The target was a polyketide synthase from Actinomycetes.

Target sequence: MISETGTAPTADEIRRWLTERIAFYVDLPIERIDPDRKLTELGLDSIYVLTMCGDIEDRLGVVVDAAMVWDHPTVGALAGRLAEDVAEQR

Starting binder sequence: SAFERAVDRHVRKKARILRKALLMLLLAGATKEELKDTLEKGIRLAIGSYRLMAERAGVPVGGRQRRDIRYIRRELRKEYREFMREMEELGLIN

Backbone model:
Amino acid sequence: MISETGTAPTADEIRRWLTERIAFYVDLPIERIDPDRKLTELGLDSIYVLTMCGDIEDRLGVVVDAAMVWDHPTVGALAGRLAEDVAEQR
Amino acid sequence: SAFERAVDRHVRKKARILRKALLMLLLAGATKEELKDTLEKGIRLAIGSYRLMAERAGVPVGGRQRRDIRYIRRELRKEYREFMREMEELGLIN
């Protein structure tokens, strides 16, 4: 899923991981998680968003708050922003 | 035991997340009904994550899991009641 080789994960690797996480949170099959649909339309309210922020920090080592999610409100947009943040923190 | 400590850490983390979510919703104008719905979602998420943790630790479905799940529900409901009481004291909830 996300690389173990010491290379920074790509935006696509992060997108796939987020899709799997969101499918778990909302109890939907992965194929129902459209990367271009707004997270609120997928059913992610504040408790899910905060859970996701904690999971992202645990997995990627970057600090994420609800404002960042609000500013990047699809899986695709969020994954792109996270890829940038991971690259900068290295 | 290591698993008992893991359950306690799990509960503390989920309680912190719940409190943050409740506060964000309250400040955004959420109703009491919406806050209660958020508690129920938080409980579901915490139980789901607990079951995965228990499976990986080799804790079989049974009495121990039922006890831990009751503990998780109780602690999250306690956190919710404390949050609601604090907000009433501050005049943010009636």

Every structure and every verdict on binding here came from computer prediction, not from measurement.

For the binder carrying L52E, predicted association with the target was strongly favored over the starting design. The leucine, on the binder's second helix, had made no lasting contact with the target, whereas the glutamate formed a salt bridge with target R21. The gain probably came from placing a negative charge within reach of a positive one. This design became the incumbent, the best so far and the basis for further swaps.

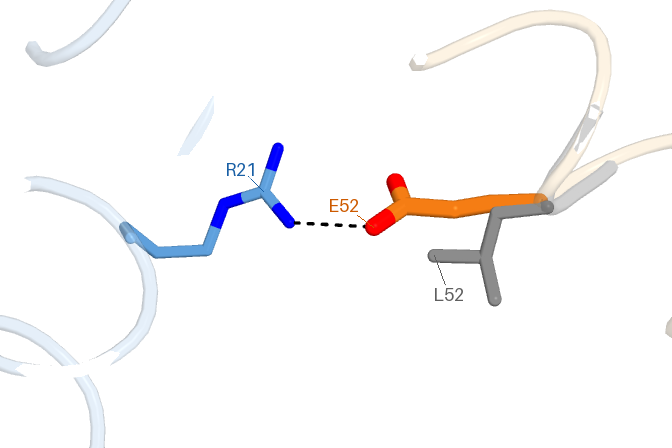
L52E beside target R21, with the old binder laid onto the new pose, the old side chain in gray, the new one in orange and the target residue in blue. Here and below, any dashes link polar atoms that lie close in one sampled model; the text goes by what most predictions agree on, which may be fewer bonds.

Introducing L23R left predicted binding about where it was. Neither leucine nor arginine at this position on the binder's first helix held a contact with the target, which may explain why trading a hydrophobic side chain for a charged one mattered so little. The swap was not kept.

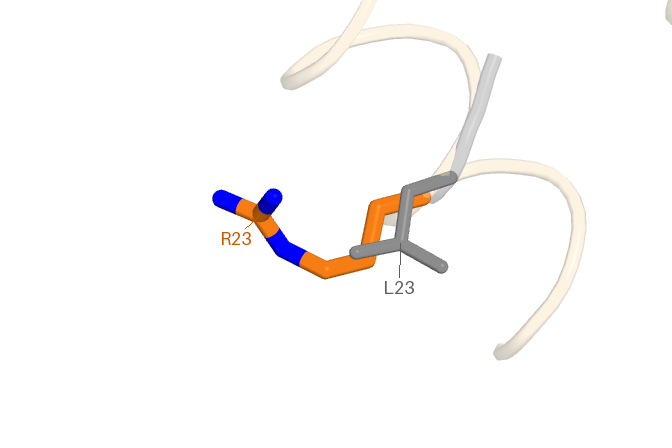
L23R, with no target residue close enough to be drawn.

When G42Y was put into the binder, predicted affinity fell sharply. The glycine, on the second helix, had only grazed target I47, and with tyrosine there the binder could not be placed reliably on the target. A glycine that makes little contact can still matter by leaving room, and the aromatic ring probably did not fit.

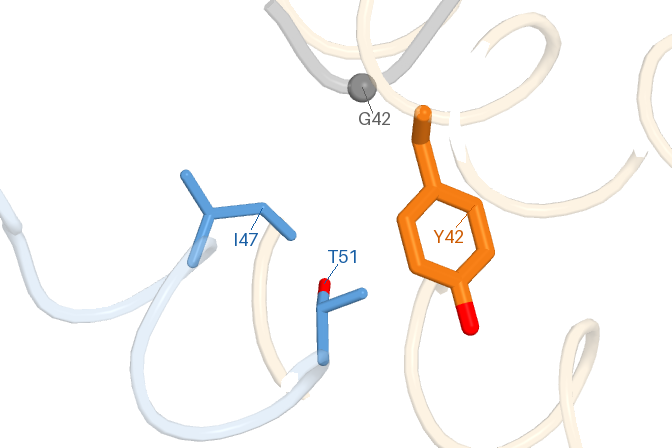
G42Y with target I47 and T51.

For the design carrying E52H, modelled association was heavily disfavored relative to the incumbent. The salt bridge to target R21 gave way to a glancing contact. Histidine is mostly uncharged at neutral pH, so it presumably offered the arginine little of the attraction that a carboxylate had supplied.

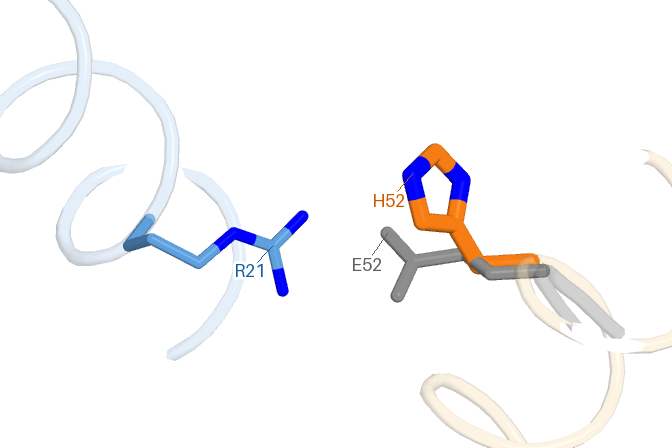
E52H with target R21.

Introducing A21H greatly lowered predicted binding. The alanine, on the binder's first helix, had rested against target I47, while the histidine design yielded no trustworthy arrangement of the complex. Its contacts therefore could not be read, but a polar ring was plausibly too large for a space that had suited a methyl group.

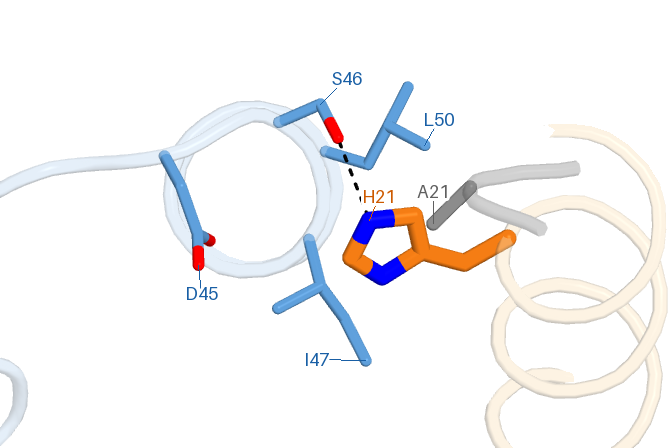
A21H among target D45, S46, I47 and L50.

With E52D in the binder, computed affinity dropped steeply. Aspartate kept the negative charge but lost the salt bridge to target R21 and found no other stable partner. Elsewhere, binder K14 paired with target D55 and binder L45 met target I47, while binder R56 came close to the like charge of target R59. Aspartate is one methylene shorter than glutamate, which suggested that this position needed reach as well as charge.

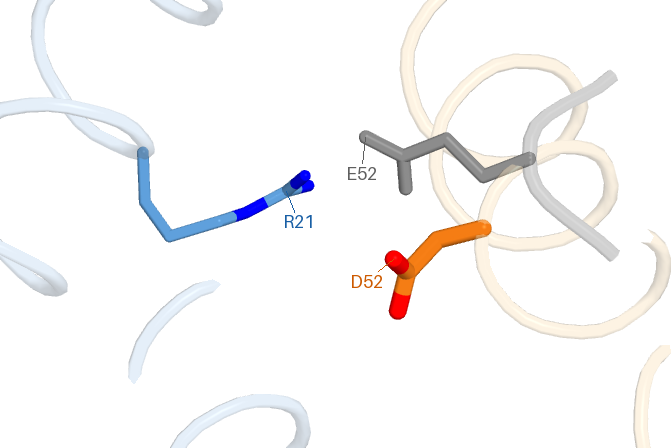
E52D with target R21.

For the binder carrying D37G, predicted association was on par with the incumbent. This second-helix position had no persistent contact with the target before or after the swap. Glycine often destabilizes a helix, but no such cost was evident here. The incumbent stayed as it was.

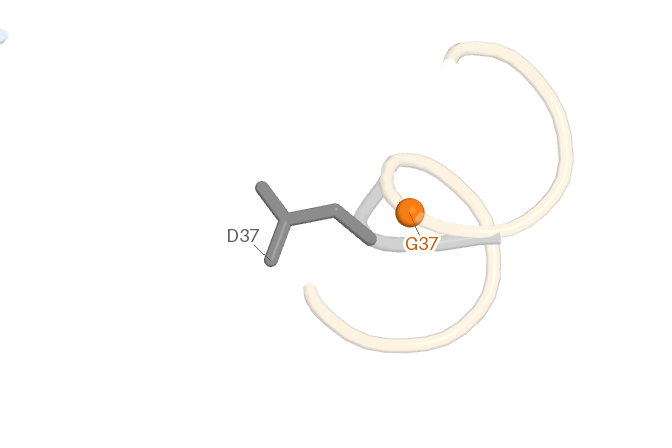
D37G, with no target residue near enough to be shown.

Introducing K41W cut predicted binding severely. The lysine, on the binder's second helix, had done double duty: its charged tip formed a salt bridge with target D45, and its chain lay against target I47 and Y48. With tryptophan, no dependable binding mode emerged. The indole could not replace the charge, and its rigid bulk may also have crowded the site.

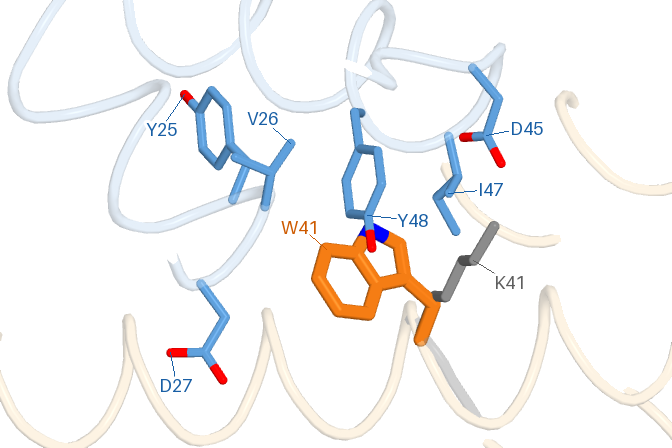
K41W laid onto the earlier design's pose, with target Y25, V26, D27, D45, I47 and Y48.

When L45M was put into the second helix, modelled affinity fell a long way. The leucine had nestled among target F24, Y25, Y48 and T51; methionine exchanged F24 for target I47 and kept the rest. Binder R44 lost its hydrogen bond to target Y48, although binder K14 gained a salt bridge with target D55 and binder S49 gained hydrogen bonds to target R21 and D55. The longer side chain may have shifted the fit against the aromatic residues in a way that new polar contacts could not offset.

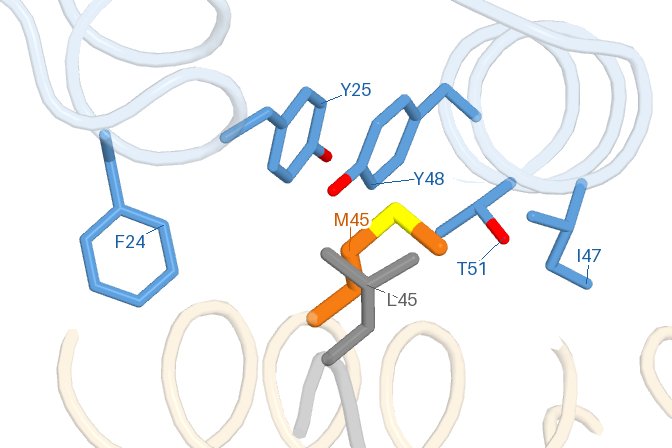
L45M among target F24, Y25, I47, Y48 and T51.

For the design carrying E52Y, computed association was strongly disfavored relative to the incumbent. Tyrosine gave up the salt bridge to target R21 and settled against nothing else. An aromatic ring can stack on arginine, but this one did not. Like the leucine, histidine and aspartate versions, it pointed to the value of the glutamate's ion pair.

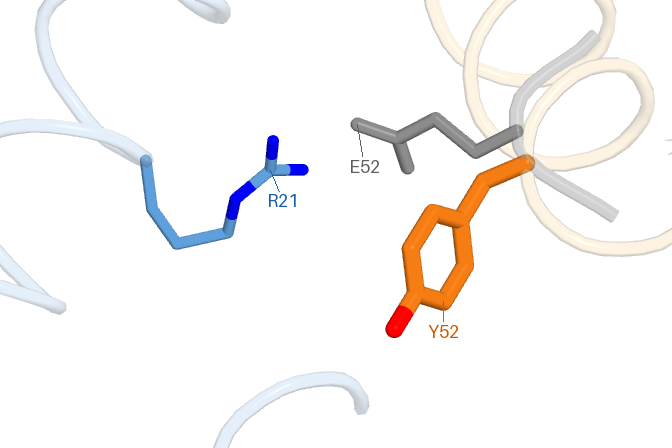
E52Y with target R21.

Introducing K41L lowered predicted binding by a wide margin. Leucine preserved the packing against target I47 and Y48 but could not pair with target D45. Binder T38 also left target I47, and binder R44 lost its hydrogen bond to target Y48. New links from binder K14 and S49 to target D55, and from binder E52 to target W17, did not compensate. Hydrophobic contact alone seemed insufficient in place of the lysine.

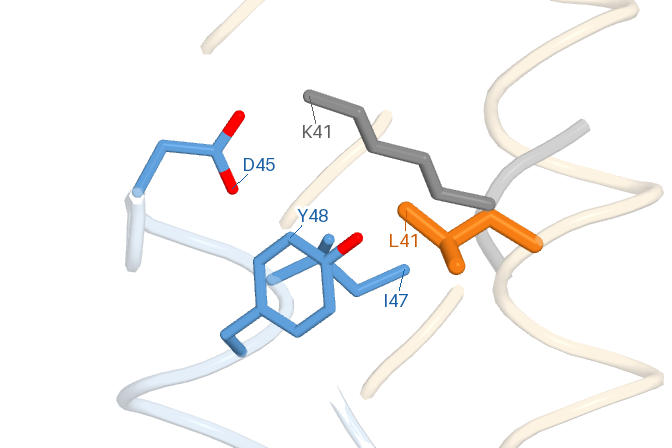
K41L with target D45, I47 and Y48.

With A21L in the binder, expected affinity fell sharply. Where alanine had sat against target I47, leucine left the complex without a credible docked structure. Since a hydrophobic replacement fared as poorly as the polar histidine, size was the likelier problem in both designs.

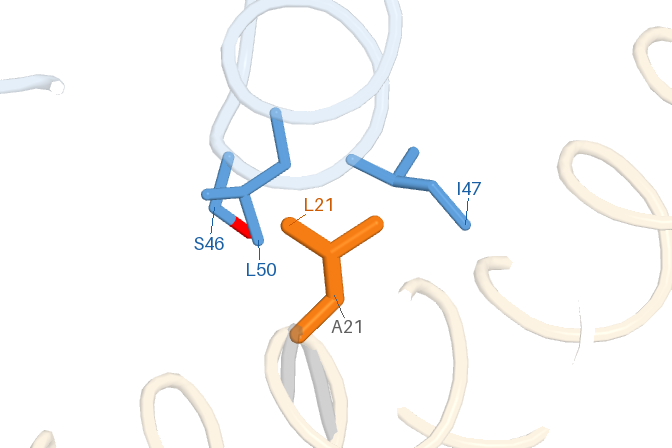
A21L laid onto the earlier design's pose, with target S46, I47 and L50.

For the binder carrying L45V, predicted association was favored over the incumbent. Valine stayed against target F24 and Y48 while letting go of the leucine's contacts with target Y25 and T51, so the contacts alone did not explain the gain. Taken with the methionine result, it suggested that a compact side chain let the helix sit more comfortably on this aromatic patch. The design, now holding L52E and L45V, became the incumbent.

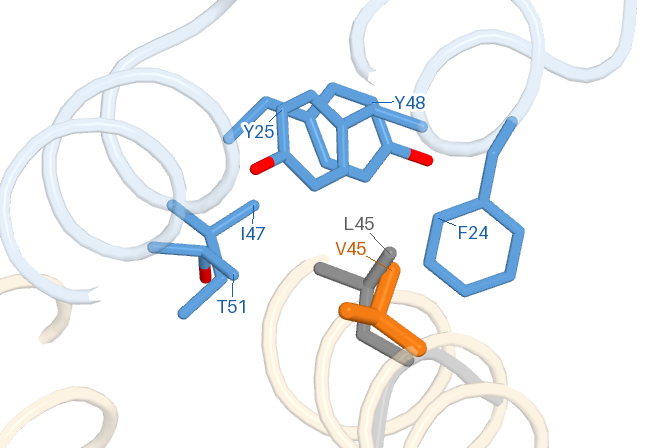
L45V among target F24, Y25, I47, Y48 and T51.

Introducing I17M greatly weakened modelled binding. The isoleucine, on the binder's first helix, had leaned on target L50 and T51, and methionine retained only T51. A flexible, unbranched chain probably covered this surface less well than the stiffer, branched one, despite their similar size and hydrophobic character.

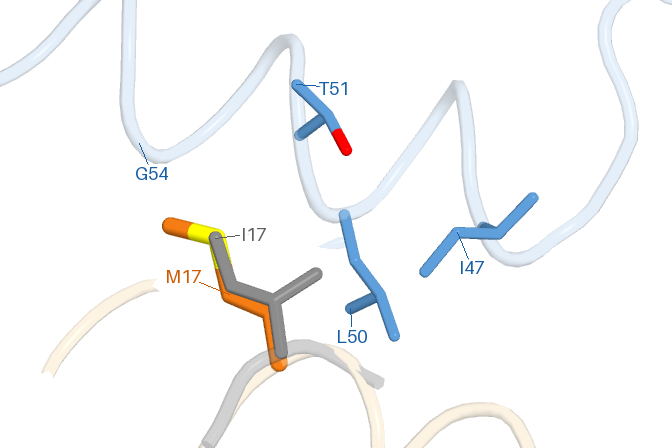
I17M with target I47, L50, T51 and G54.

When K20I was put into the first helix, predicted affinity fell. Isoleucine lay against target L50 as the lysine had, but binder M24, a helical turn away, lost its own contact with L50. Making the position more hydrophobic thus brought no new partner and may have disturbed a neighbor's packing.

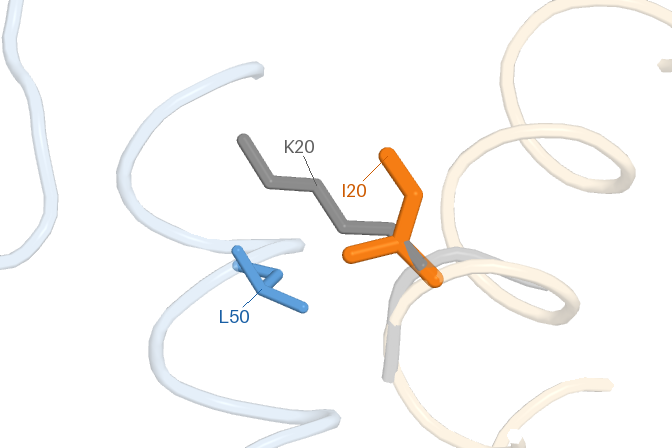
K20I with target L50.

For the design carrying L25D, computed association was favored over the incumbent. The leucine, on the binder's first helix, had merely brushed target S46, whereas aspartate formed a hydrogen bond with it. A carboxylate is a good hydrogen-bond acceptor and apparently suited this polar spot better than a hydrocarbon did. The swap joined L52E and L45V in the new incumbent.

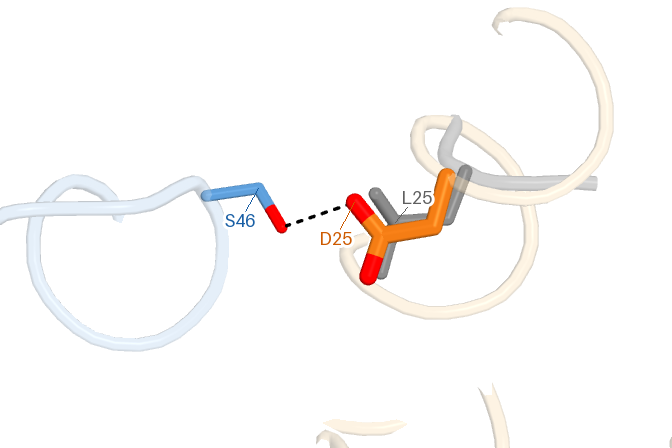
L25D with target S46.

Introducing K41L into this incumbent lowered predicted binding steeply, as it had before. Leucine again kept target I47 and Y48 and forfeited the salt bridge to target D45. This time binder R44 lost its hydrogen bonds to the backbone of target F24 and Y25, and binder V45 traded target F24 for I47. In both backgrounds, the lysine appeared to help hold neighboring contacts in register as well as making its own.

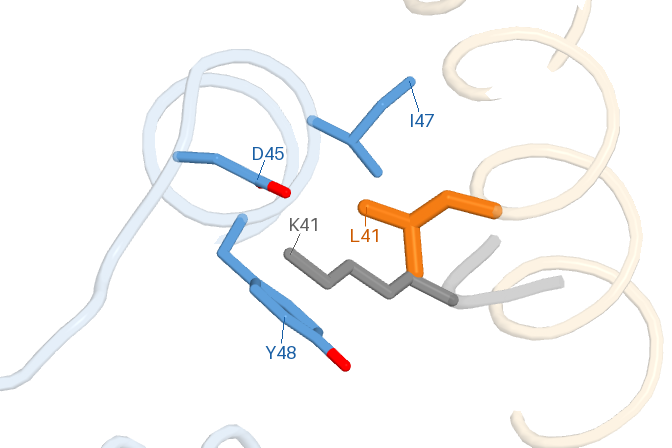
K41L in the later background, with target D45, I47 and Y48.

With I17F in the binder, modelled affinity declined. Phenylalanine maintained the isoleucine's contacts with target L50 and T51 and also reached target G54, so no lost contact accounted for the result. As with methionine, the shape of the side chain may have matched the surface less closely. The isoleucine was retained.

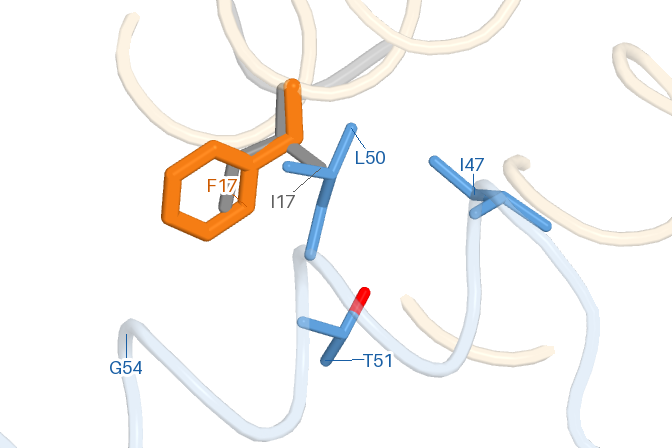
I17F with target I47, L50, T51 and G54.

The best design overall combined L25D, L45V and L52E. It was predicted to bind far better than the starting design, and its interface was modelled with confidence.

Final binder sequence: SAFERAVDRHVRKKARILRKALLMDLLAGATKEELKDTLEKGIRVAIGSYREMAERAGVPVGGRQRRDIRYIRRELRKEYREFMREMEELGLIN

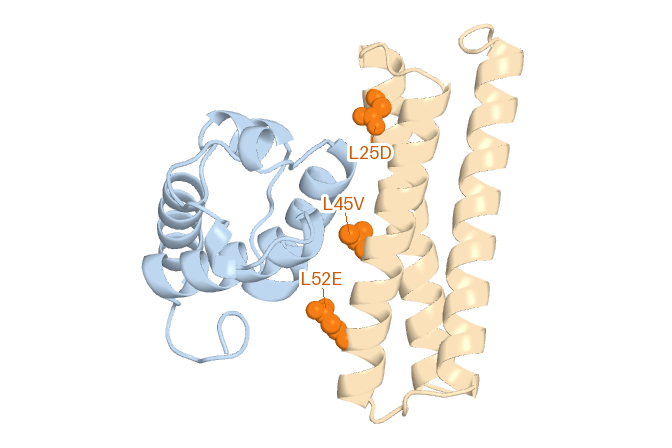
The whole final complex, with the target in pale blue, the binder in pale orange and the side chains changed by L25D, L45V and L52E as orange spheres.

The predictions favored a binder that met this target's hydrophobic surface with closely fitted side chains. On the first helix, that meant branched I17 against target L50 and T51, small A21 against target S46 and I47, and M24 against target L50. On the second, it meant compact V45 against target F24, Y25 and Y48, with G42 apparently leaving room for a close approach.

Around that core, the predictions favored polar side chains able to reach a specific partner. Binder E52 paired with target R21, and binder K41 paired with target D45 while lying along target I47 and Y48. Binder D25 hydrogen-bonded to target S46. Binder K13 formed a salt bridge with target D58 and touched target G54, and binder R44 hydrogen-bonded to target Y48 and the backbone of target F24 and Y25, although neither position was varied.

The predictions weighed against bulk at binder positions 21 and 42, methionine at 17 or 45, phenylalanine at 17, isoleucine at 20, loss of the positive charge at 41, and a shorter or uncharged side chain at 52. Swaps at binder positions 23 and 37, which made no stable contact with the target, had little predicted effect.